Interviewer: What surface of the target does the binder cover?

Designer: It lies across helices and loops of a nucleotidyl transferase domain-containing protein from Halobacteria, where acidic side chains surround a hydrophobic patch. Structures and binding effects alike are computed rather than measured, with a model scoring each interface.

Interviewer: The target sequence is: MAGKGSRFKDAGISCPKHEVIVDDRPMFDWAMQSLKSFYDDEFVFITQAADSPSEFLAERCETLGIDRYEEVTLTEYTDGQASTALAADDSINDSQSVAIFNIDTYVEEGKLSPEIIKGDGFIPVFETTGERWSFVKEDSKGNVVSVSEKEKISDLATVGFYYFDQWSYFADAYAEIASETKSKYGETYVAPLYNSLIDSGESVETHCLDESAVHVLGTPQDLCSFYPEFDPNNHP

The starting minibinder, of 75 residues, is: VTRRRRGGRGGERRRIVNEEPRILRRLRRRLRELEEELEEASEEEREELKEDIEILRKVIEYFERLWERRMRRRQ

Structure prediction before any mutation:
């Protein structure tokens, strides 16, 4: 991922966030284990040139058994995850389905699979009392009617796995509401883009996971919660 | 980040040669729509539209820089 990792740098961790070692494996490996059911698909990794990522990716993909991937390298940070994903615009045809996944999430192996994916847009969810997430609101038929970032409009929090049945659905949604999303949230998040699909009459569907299967690895504090022996003050 | 691509042989992967990325065309079309709305906006609507337009221009500038750097790398 081409994320800034600024919270890790604020904690004094100098290596790229995806290379941080957690229980003898880089964070990248933990995140990619979530996608094991998709290893036969093609991957596009969006990376930062300053991280010198190509050898790391080659080594980890060989170790994990990921045979087909493309690297899209950025020379500056973006204003959010949606803008980062659009760096792959030239690598993905408008009609191809896509899933956008952040390297700061671990979902237990096997819980994310092609068999659960449905709809024009798709978001895995879990029930939680927490408030730090993006949330979906469903109608009585189980159709998503609203998606929010960091505003608890329901008990259904999103997993950072964002599926669009066509790349054009994602790209068109971005162009339509990116300014509003950045104005409201300060960043271009992916989750609110589903509101554009809903407004256009496209279906957005969900699949509910157990909260215990979803692990956030986005901050040093999250890593401490996931792996209690992790000490951000002792990491280079 | 996962993407399913069609066609292994002869690949449909498009190289950036002399054509702008599709996202830039999408964003510029959206900008024109907002500028047209601004011309007919009430005073109440104008400030919000101007803010949206300014933000969108910055987004467009980002993708223009990304495109320019990719063209230099391919040359």
């Amino acid at each position: 991922m081409a994320g800034k990792g600024s919270r890790f740098k604020d904690a004094g961790i100098s290596c790229p966030k995806h290379e941080v070692i957690v229980d003898d494996r880089p964070m990248f490996d933990w995140a990619m284990q979530s996608l094991k059911s998709f290893y036969d698909d093609e991957f596009v990794f969006i990376t930062q040139a300053a991280d010198s990522p190509s050898e790391f990716l080659a080594e980890r993909c060989e170790t994990l058994g990921i045979d087909r991937y493309e690297e899209v390298t950025l020379t500056e940070y973006t204003d959010g995850q949606a803008s980062t994903a659009l760096a792959a615009d030239d690598s993905i045809n408008d009609s191809q389905s896509v899933a956008i996944f952040n390297i700061d999430t671990y979902v237990e192996e096997g819980k994310l699979s092609p068999e659960i994916i449905k709809g024009d847009g798709f978001i895995p969810v879990f029930e939680t009392t927490g408030e730090r997430w993006s949330f979906v609101k469903e109608d009585s038929k189980g159709n998503v009617v609203s998606v929010s970032e960091k505003e608890k409009i329901s008990d259904l929090a999103t997993v950072g796995f964002y599926y669009f049945d066509q790349w054009s659905y994602f790209a068109d949604a971005y162009a339509e509401i990116a300014s509003e999303t950045k104005s409201k949230y300060g960043e271009t998040y992916v989750a609110p883009l589903y509101n554009s699909l809903i407004d256009s009459g496209e279906s957005v569907e969900t699949h509910c996971l157990d909260e215990s299967a979803v692990h956030v690895l986005g901050t040093p504090q999250d890593l401490c919660s996931f792996y209690p022996e992790f000490d951000p003050n002792n990491h280079p | 980040v996962t993407r399913r691509r069609r066609g292994g042989r002869g690949g449909e992967r498009r190289r950036i040669v002399n054509e702008e990325p599709r996202i830039l065309r999408r964003l510029r079309r959206r900008l024109r729509e907002l500028e047209e709305e601004l011309e007919e906006a009430s005073e109440e609507e104008r400030e919000e539209l101007k803010e949206d337009i300014e933000i969108l221009r910055k987004v467009i500038e980002y993708f223009e820089r990304l495109w320019e750097r990719r063209m230099r790398r391919r040359q």

What does Glu12Asp do to the binder?

Designer: Glu12, in a loop, only grazes the target's Asn93. The variant ranks level with the start. Aspartate makes the same glancing contact, so shortening this side chain probably matters little.

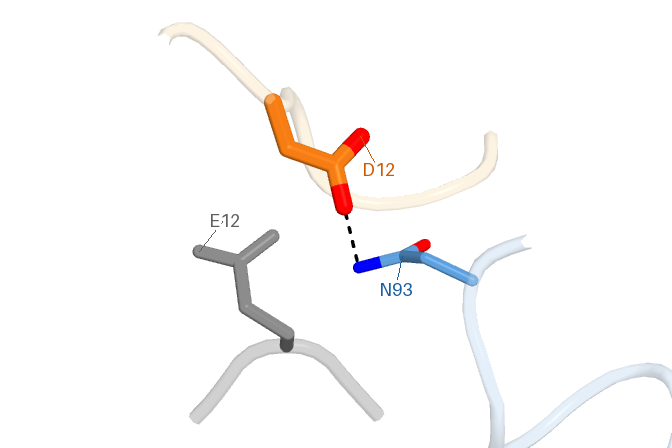
Glu12Asp near target Asn93, with the old side chain gray, the new one orange and target residues blue. These views use one predicted model apiece and draw its polar contacts as dashes; only those that persist from model to model count as bonds in the text.

Interviewer: What about Arg6Phe?

Designer: Arg6, in the binder's N-terminal strand, has no stable contact with the target. Predicted binding is essentially unchanged. The phenylalanine rests against target Ser97 and Tyr163, but these contacts bring no evident benefit.

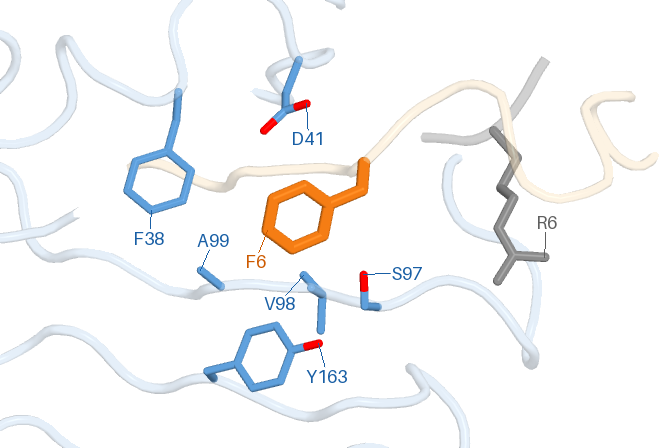
Arg6Phe with target Phe38, Asp41, Ser97, Val98, Ala99 and Tyr163.

Interviewer: And Phe63Val, in the second helix?

Designer: Phe63 sits against the target's Ser83, Leu86 and Tyr174. This variant ranks lower, and no reliable binding arrangement emerges. Valine is probably too small to fill the space that the ring occupies on the hydrophobic patch.

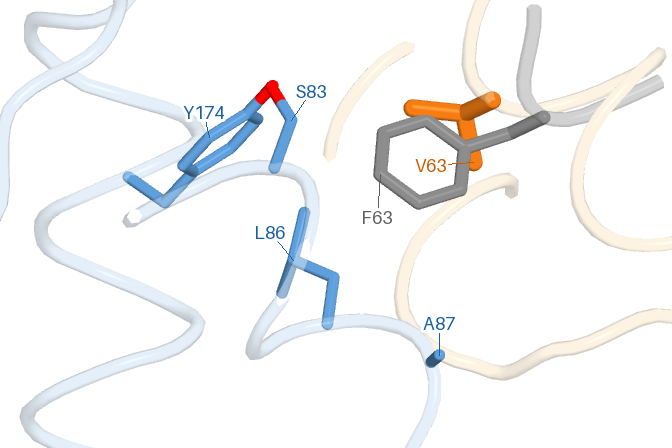
Phe63Val with target Ser83, Leu86, Ala87 and Tyr174.

Interviewer: How does Arg70Thr fare?

Designer: Arg70, further along that helix, forms a salt bridge with target Asp90 and a hydrogen bond to the backbone of Ala87. The edit is predicted to destabilize the complex. Threonine hardly reaches Asp90, the binder shifts, and its Tyr62 loses contact with target Glu76. Arginine's length and charge seem to hold this end in place.

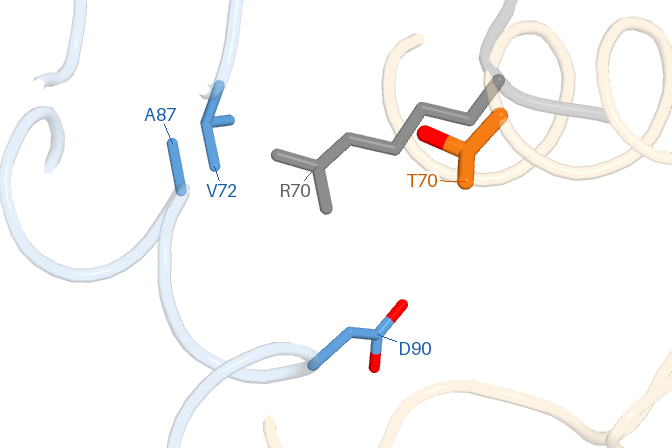
Arg70Thr with target Val72, Ala87 and Asp90.

Interviewer: What happens with Arg26Glu?

Designer: Arg26, in the first helix, makes salt bridges with target Asp94 and Asp172 and lies against Ala171. Predicted binding is far weaker, and the binder can no longer be placed with confidence. A negative charge between those aspartates would likely turn attraction into repulsion.

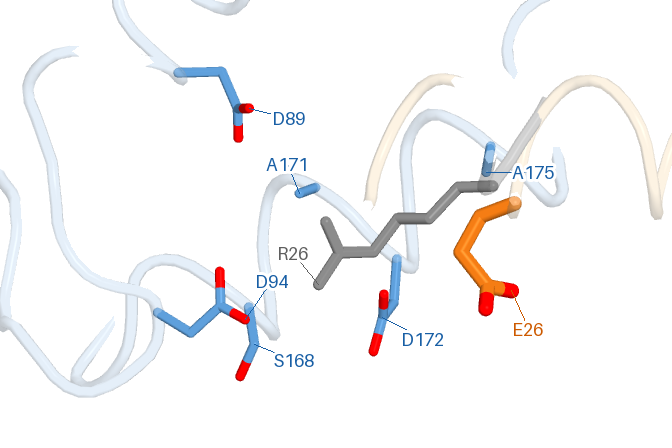
Arg26Glu with target Asp89, Asp94, Ala171 and Asp172.

Interviewer: And Leu66Trp?

Designer: Leu66, in the second helix, touches target Ala87. The variant is inferior by the score. Tryptophan keeps that contact, but the binder's Arg70 loses its hydrogen bond to the Ala87 backbone, perhaps because the bulky ring crowds it.

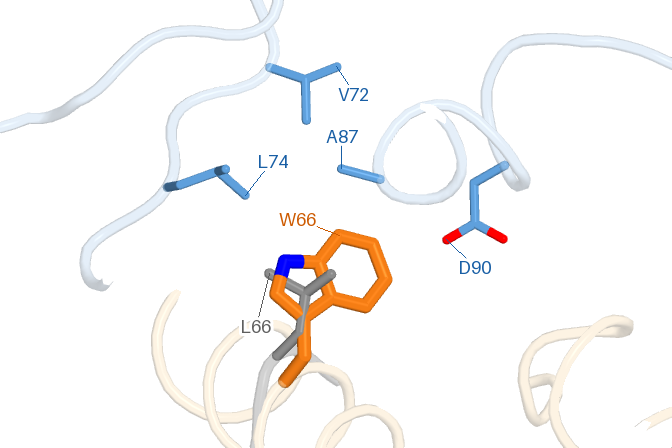
Leu66Trp with target Val72, Leu74, Ala87 and Asp90.

Interviewer: What does Arg3Ile do?

Designer: Arg3, in the N-terminal strand, has no lasting hold on the target. This variant ranks higher and becomes the best design so far. Ile3 nestles among target Ile46, Ala85, Ile92, Val98 and Trp167, and its backbone pairs with Val44. The binder's Val1 also pairs with target Ile46 and touches Thr84 and Ala85. A branched hydrophobic side chain probably suits this pocket as a charge cannot, letting the strand join the target's sheet.

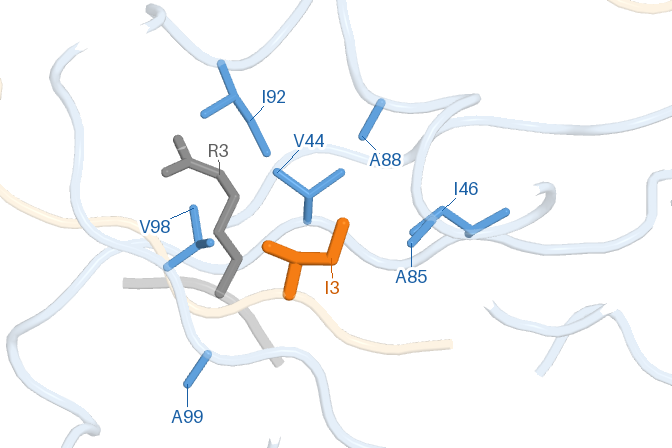
Arg3Ile with target Val44, Ile46, Ala85, Ile92 and Val98.

Interviewer: With Ile3 in place, what about Arg4Val?

Designer: Arg4 now lies against target Phe38, Asp41, Phe43 and Ala99. It makes a salt bridge with Asp41, a hydrogen bond to Ser97 and a backbone pairing with Ala99. Predicted binding is stronger with valine, so this edit is carried forward too.

Val4 gives up the salt bridge and the Ser97 bond but retains the backbone pairing and the contacts with Phe38, Asp41 and Phe43. The binder's Arg6 gains contact with target Pro114 and loses a backbone hydrogen bond to Ser97. Valine favors strands and suits aromatic neighbors, which may outweigh the polar losses.

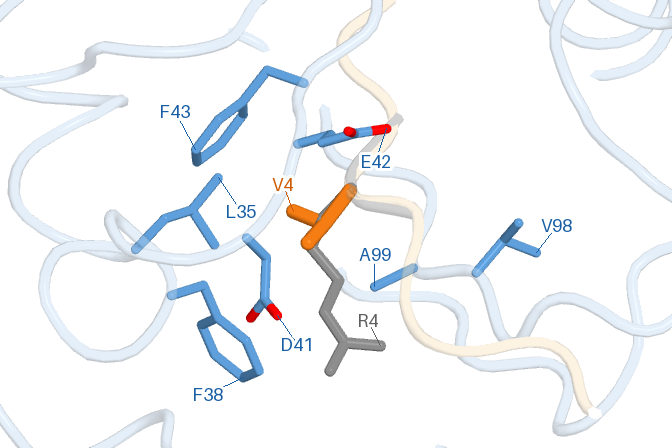
Arg4Val with target Phe38, Asp41, Phe43 and Ala99.

Interviewer: How does Arg26Met compare with that design?

Designer: Arg26 still bridges target Asp94 and Asp172. The variant ranks below the best design so far. Methionine touches Asp172 and Ala175 but cannot form salt bridges. The binder's Arg22 turns to Asp172, giving up its own side-chain bonds to target Asp89 and Ile92. Together with the glutamate result, this suggests that position 26 needs positive charge.

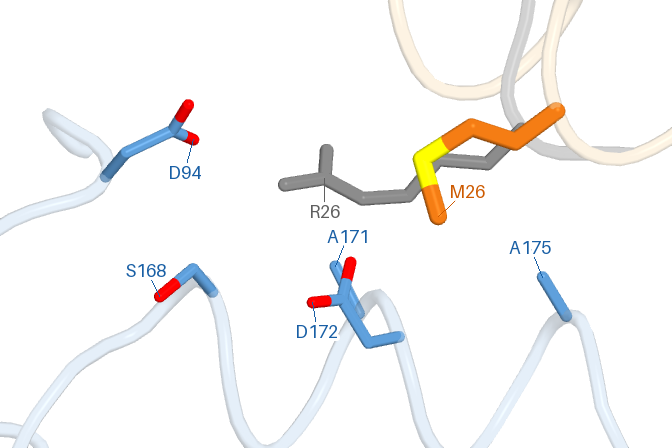
Arg26Met with target Asp94, Ala171, Asp172 and Ala175.

Interviewer: And Arg22His?

Designer: Arg22, a turn earlier in the helix, forms salt bridges with target Asp89 and Asp94 and hydrogen bonds to the backbones of Asp89 and Ile92. The score hardly moves, and arginine stays. His22 hydrogen-bonds to Asp94 and, through its backbone, to Asp89. Elsewhere, binder Tyr62 gains a bond to the backbone of target Glu76, while binder Arg30 loses a salt bridge with Glu176. Hydrogen bonding may be enough at position 22.

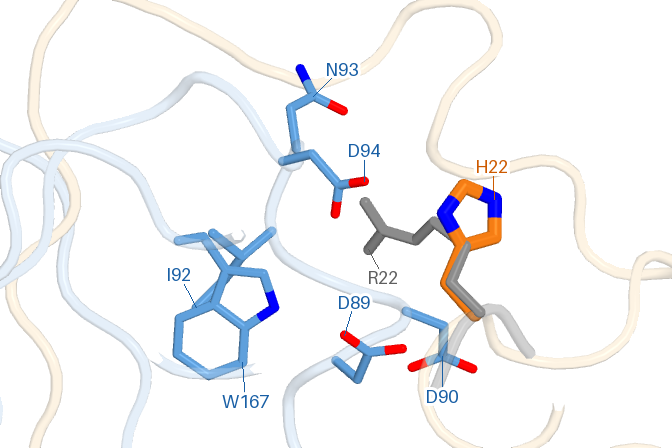
Arg22His with target Asp89, Ile92, Asn93 and Asp94.

Interviewer: What comes of Leu27Met?

Designer: Leu27, also in the first helix, leans on target Tyr174 and Ala175. The edit is predicted to destabilize the complex greatly. Methionine touches the same residues, so the contacts do not explain the drop. Leucine's branched shape may simply fit better.

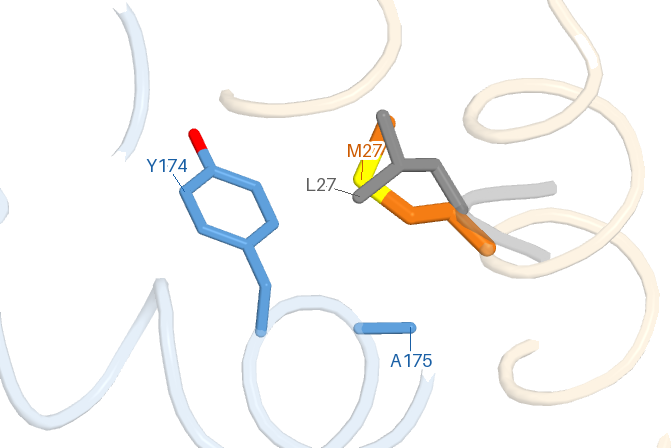
Leu27Met with target Tyr174 and Ala175.

Interviewer: What about Arg6Leu?

Designer: With the strand docked, Arg6 touches target Phe38 and Pro114, makes a salt bridge with Asp41 and pairs with the Ser97 backbone. The variant ranks about the same and is not kept. Leucine preserves the pairing and contacts Phe38, Val98, Ala99 and Tyr163, though binder Val4 loses touch with Phe38. Added packing may roughly offset the lost salt bridge.

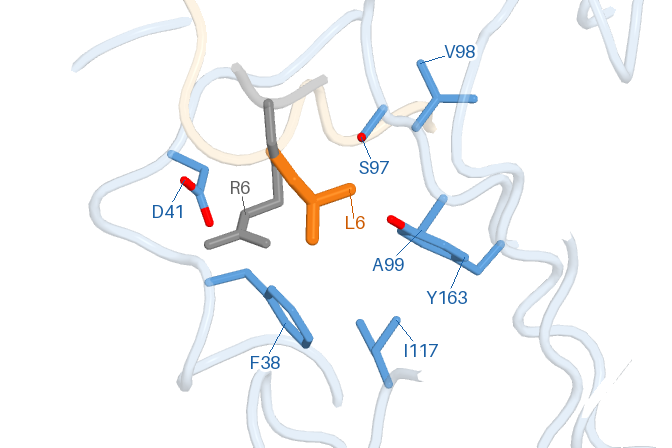
Arg6Leu with target Phe38, Asp41, Ser97, Val98, Ala99 and Tyr163.

Interviewer: And Tyr62Gln?

Designer: Tyr62, in the second helix, rests on the target's loop at Glu76 and Thr78. The variant is superior by the score and takes over as the best design so far. Glutamine keeps the Thr78 contact and hydrogen-bonds to both the backbone and side chain of Asp79, although binder Leu66 leaves target Ala87. A flexible amide probably matches this polar loop better than an aromatic ring does.

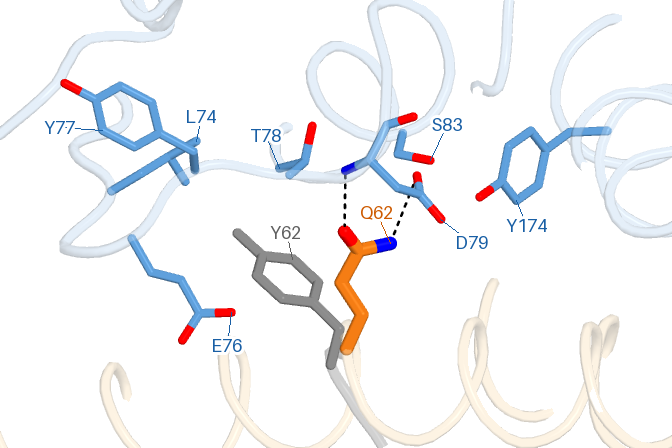
Tyr62Gln with target Glu76, Tyr77, Thr78 and Asp79.

Interviewer: What does Gly7Ser do?

Designer: Gly7, in the loop after the strand, makes a backbone hydrogen bond to target Gln96. Predicted binding stays much as it is, so glycine remains. Serine bonds to target Asp41 instead, through backbone and side chain, and nearby strand contacts rearrange. It looks like an even exchange.

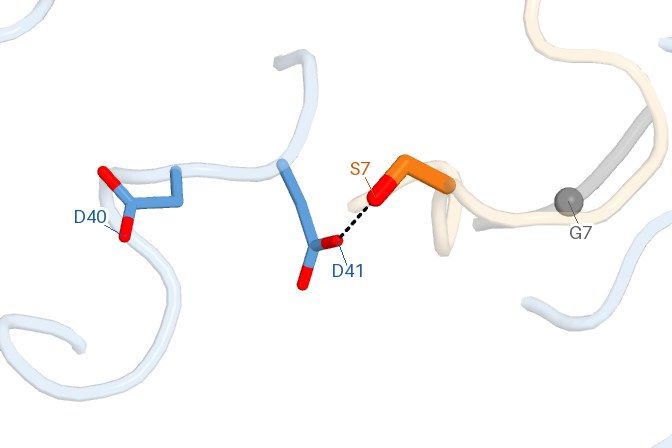
Gly7Ser with target Asp40 and Asp41.

Interviewer: And Arg29Phe?

Designer: Arg29 is in the first helix, with no consistent partner on the target. The edit is predicted neither to stabilize nor to destabilize the complex. Phenylalanine finds no partner either, presumably because the position lies outside the interface.

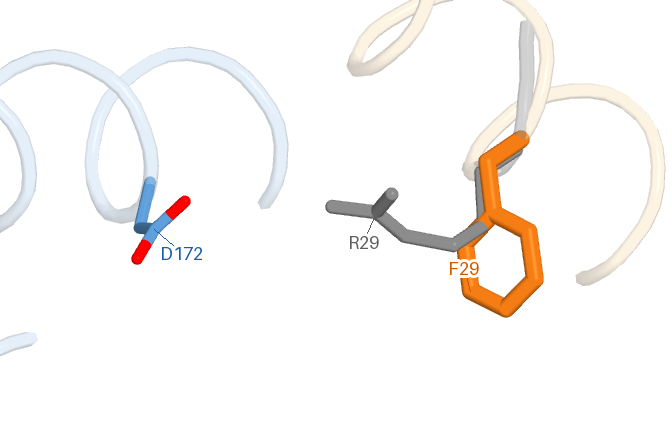
Arg29Phe with target Asp172.

Interviewer: What about Arg13Asp?

Designer: This loop arginine forms a salt bridge with target Glu70 in the starting design, but has no regular contact in the best design so far. The ranking is effectively unchanged. Aspartate also stays clear of the target, which probably explains why reversing the charge is tolerated.

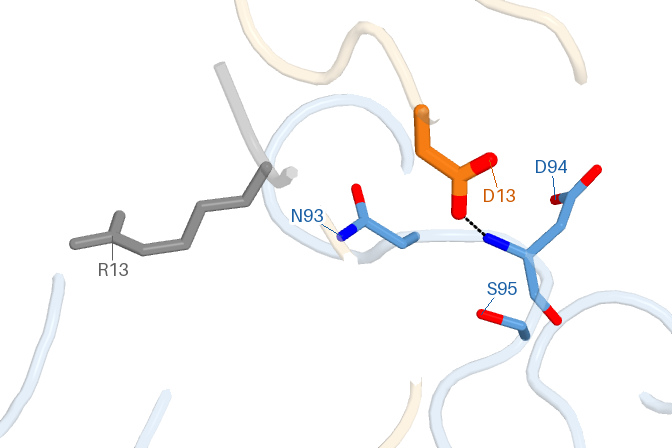
Arg13Asp with target Asn93, Asp94 and Ser95.

Interviewer: Which design comes out best overall?

Designer: The one carrying Arg3Ile, Arg4Val and Tyr62Gln. It ranks far higher than the start, and its interface is predicted with confidence.

Its sequence is: VTIVRRGGRGGERRRIVNEEPRILRRLRRRLRELEEELEEASEEEREELKEDIEILRKVIEQFERLWERRMRRRQ

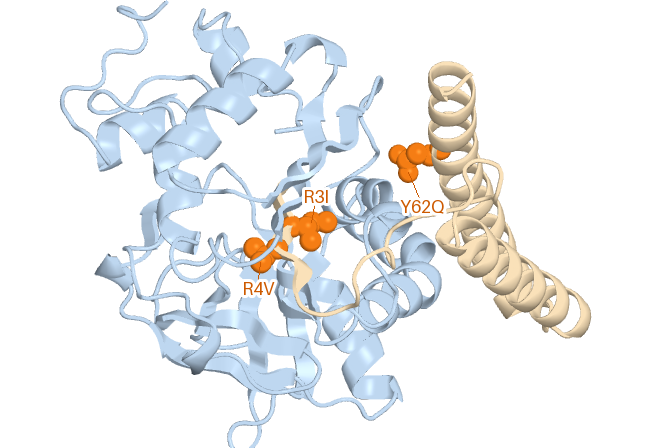
The final complex, with the target pale blue, the binder pale orange and the side chains that differ from the start as orange spheres.

Interviewer: So what does this target want from a binder?

Designer: The predictions favor an N-terminal strand that pairs with the target's sheet, with branched hydrophobic side chains at binder positions 3 and 4. On the helices, they favor Phe63 and Leu27 against the patch around target Tyr174. At the acidic rim, they favor Arg26 between target Asp94 and Asp172, Arg70 beside Asp90, and a hydrogen-bonding glutamine at 62 facing Asp79. Binder positions 6, 7, 12, 13, 22 and 29 tolerate the replacements tried.

They argue against arginine at 3 or 4, removing or reversing the charge at 26, small side chains at 63 or 70, tryptophan's bulk at 66, and even as mild a change as methionine at 27.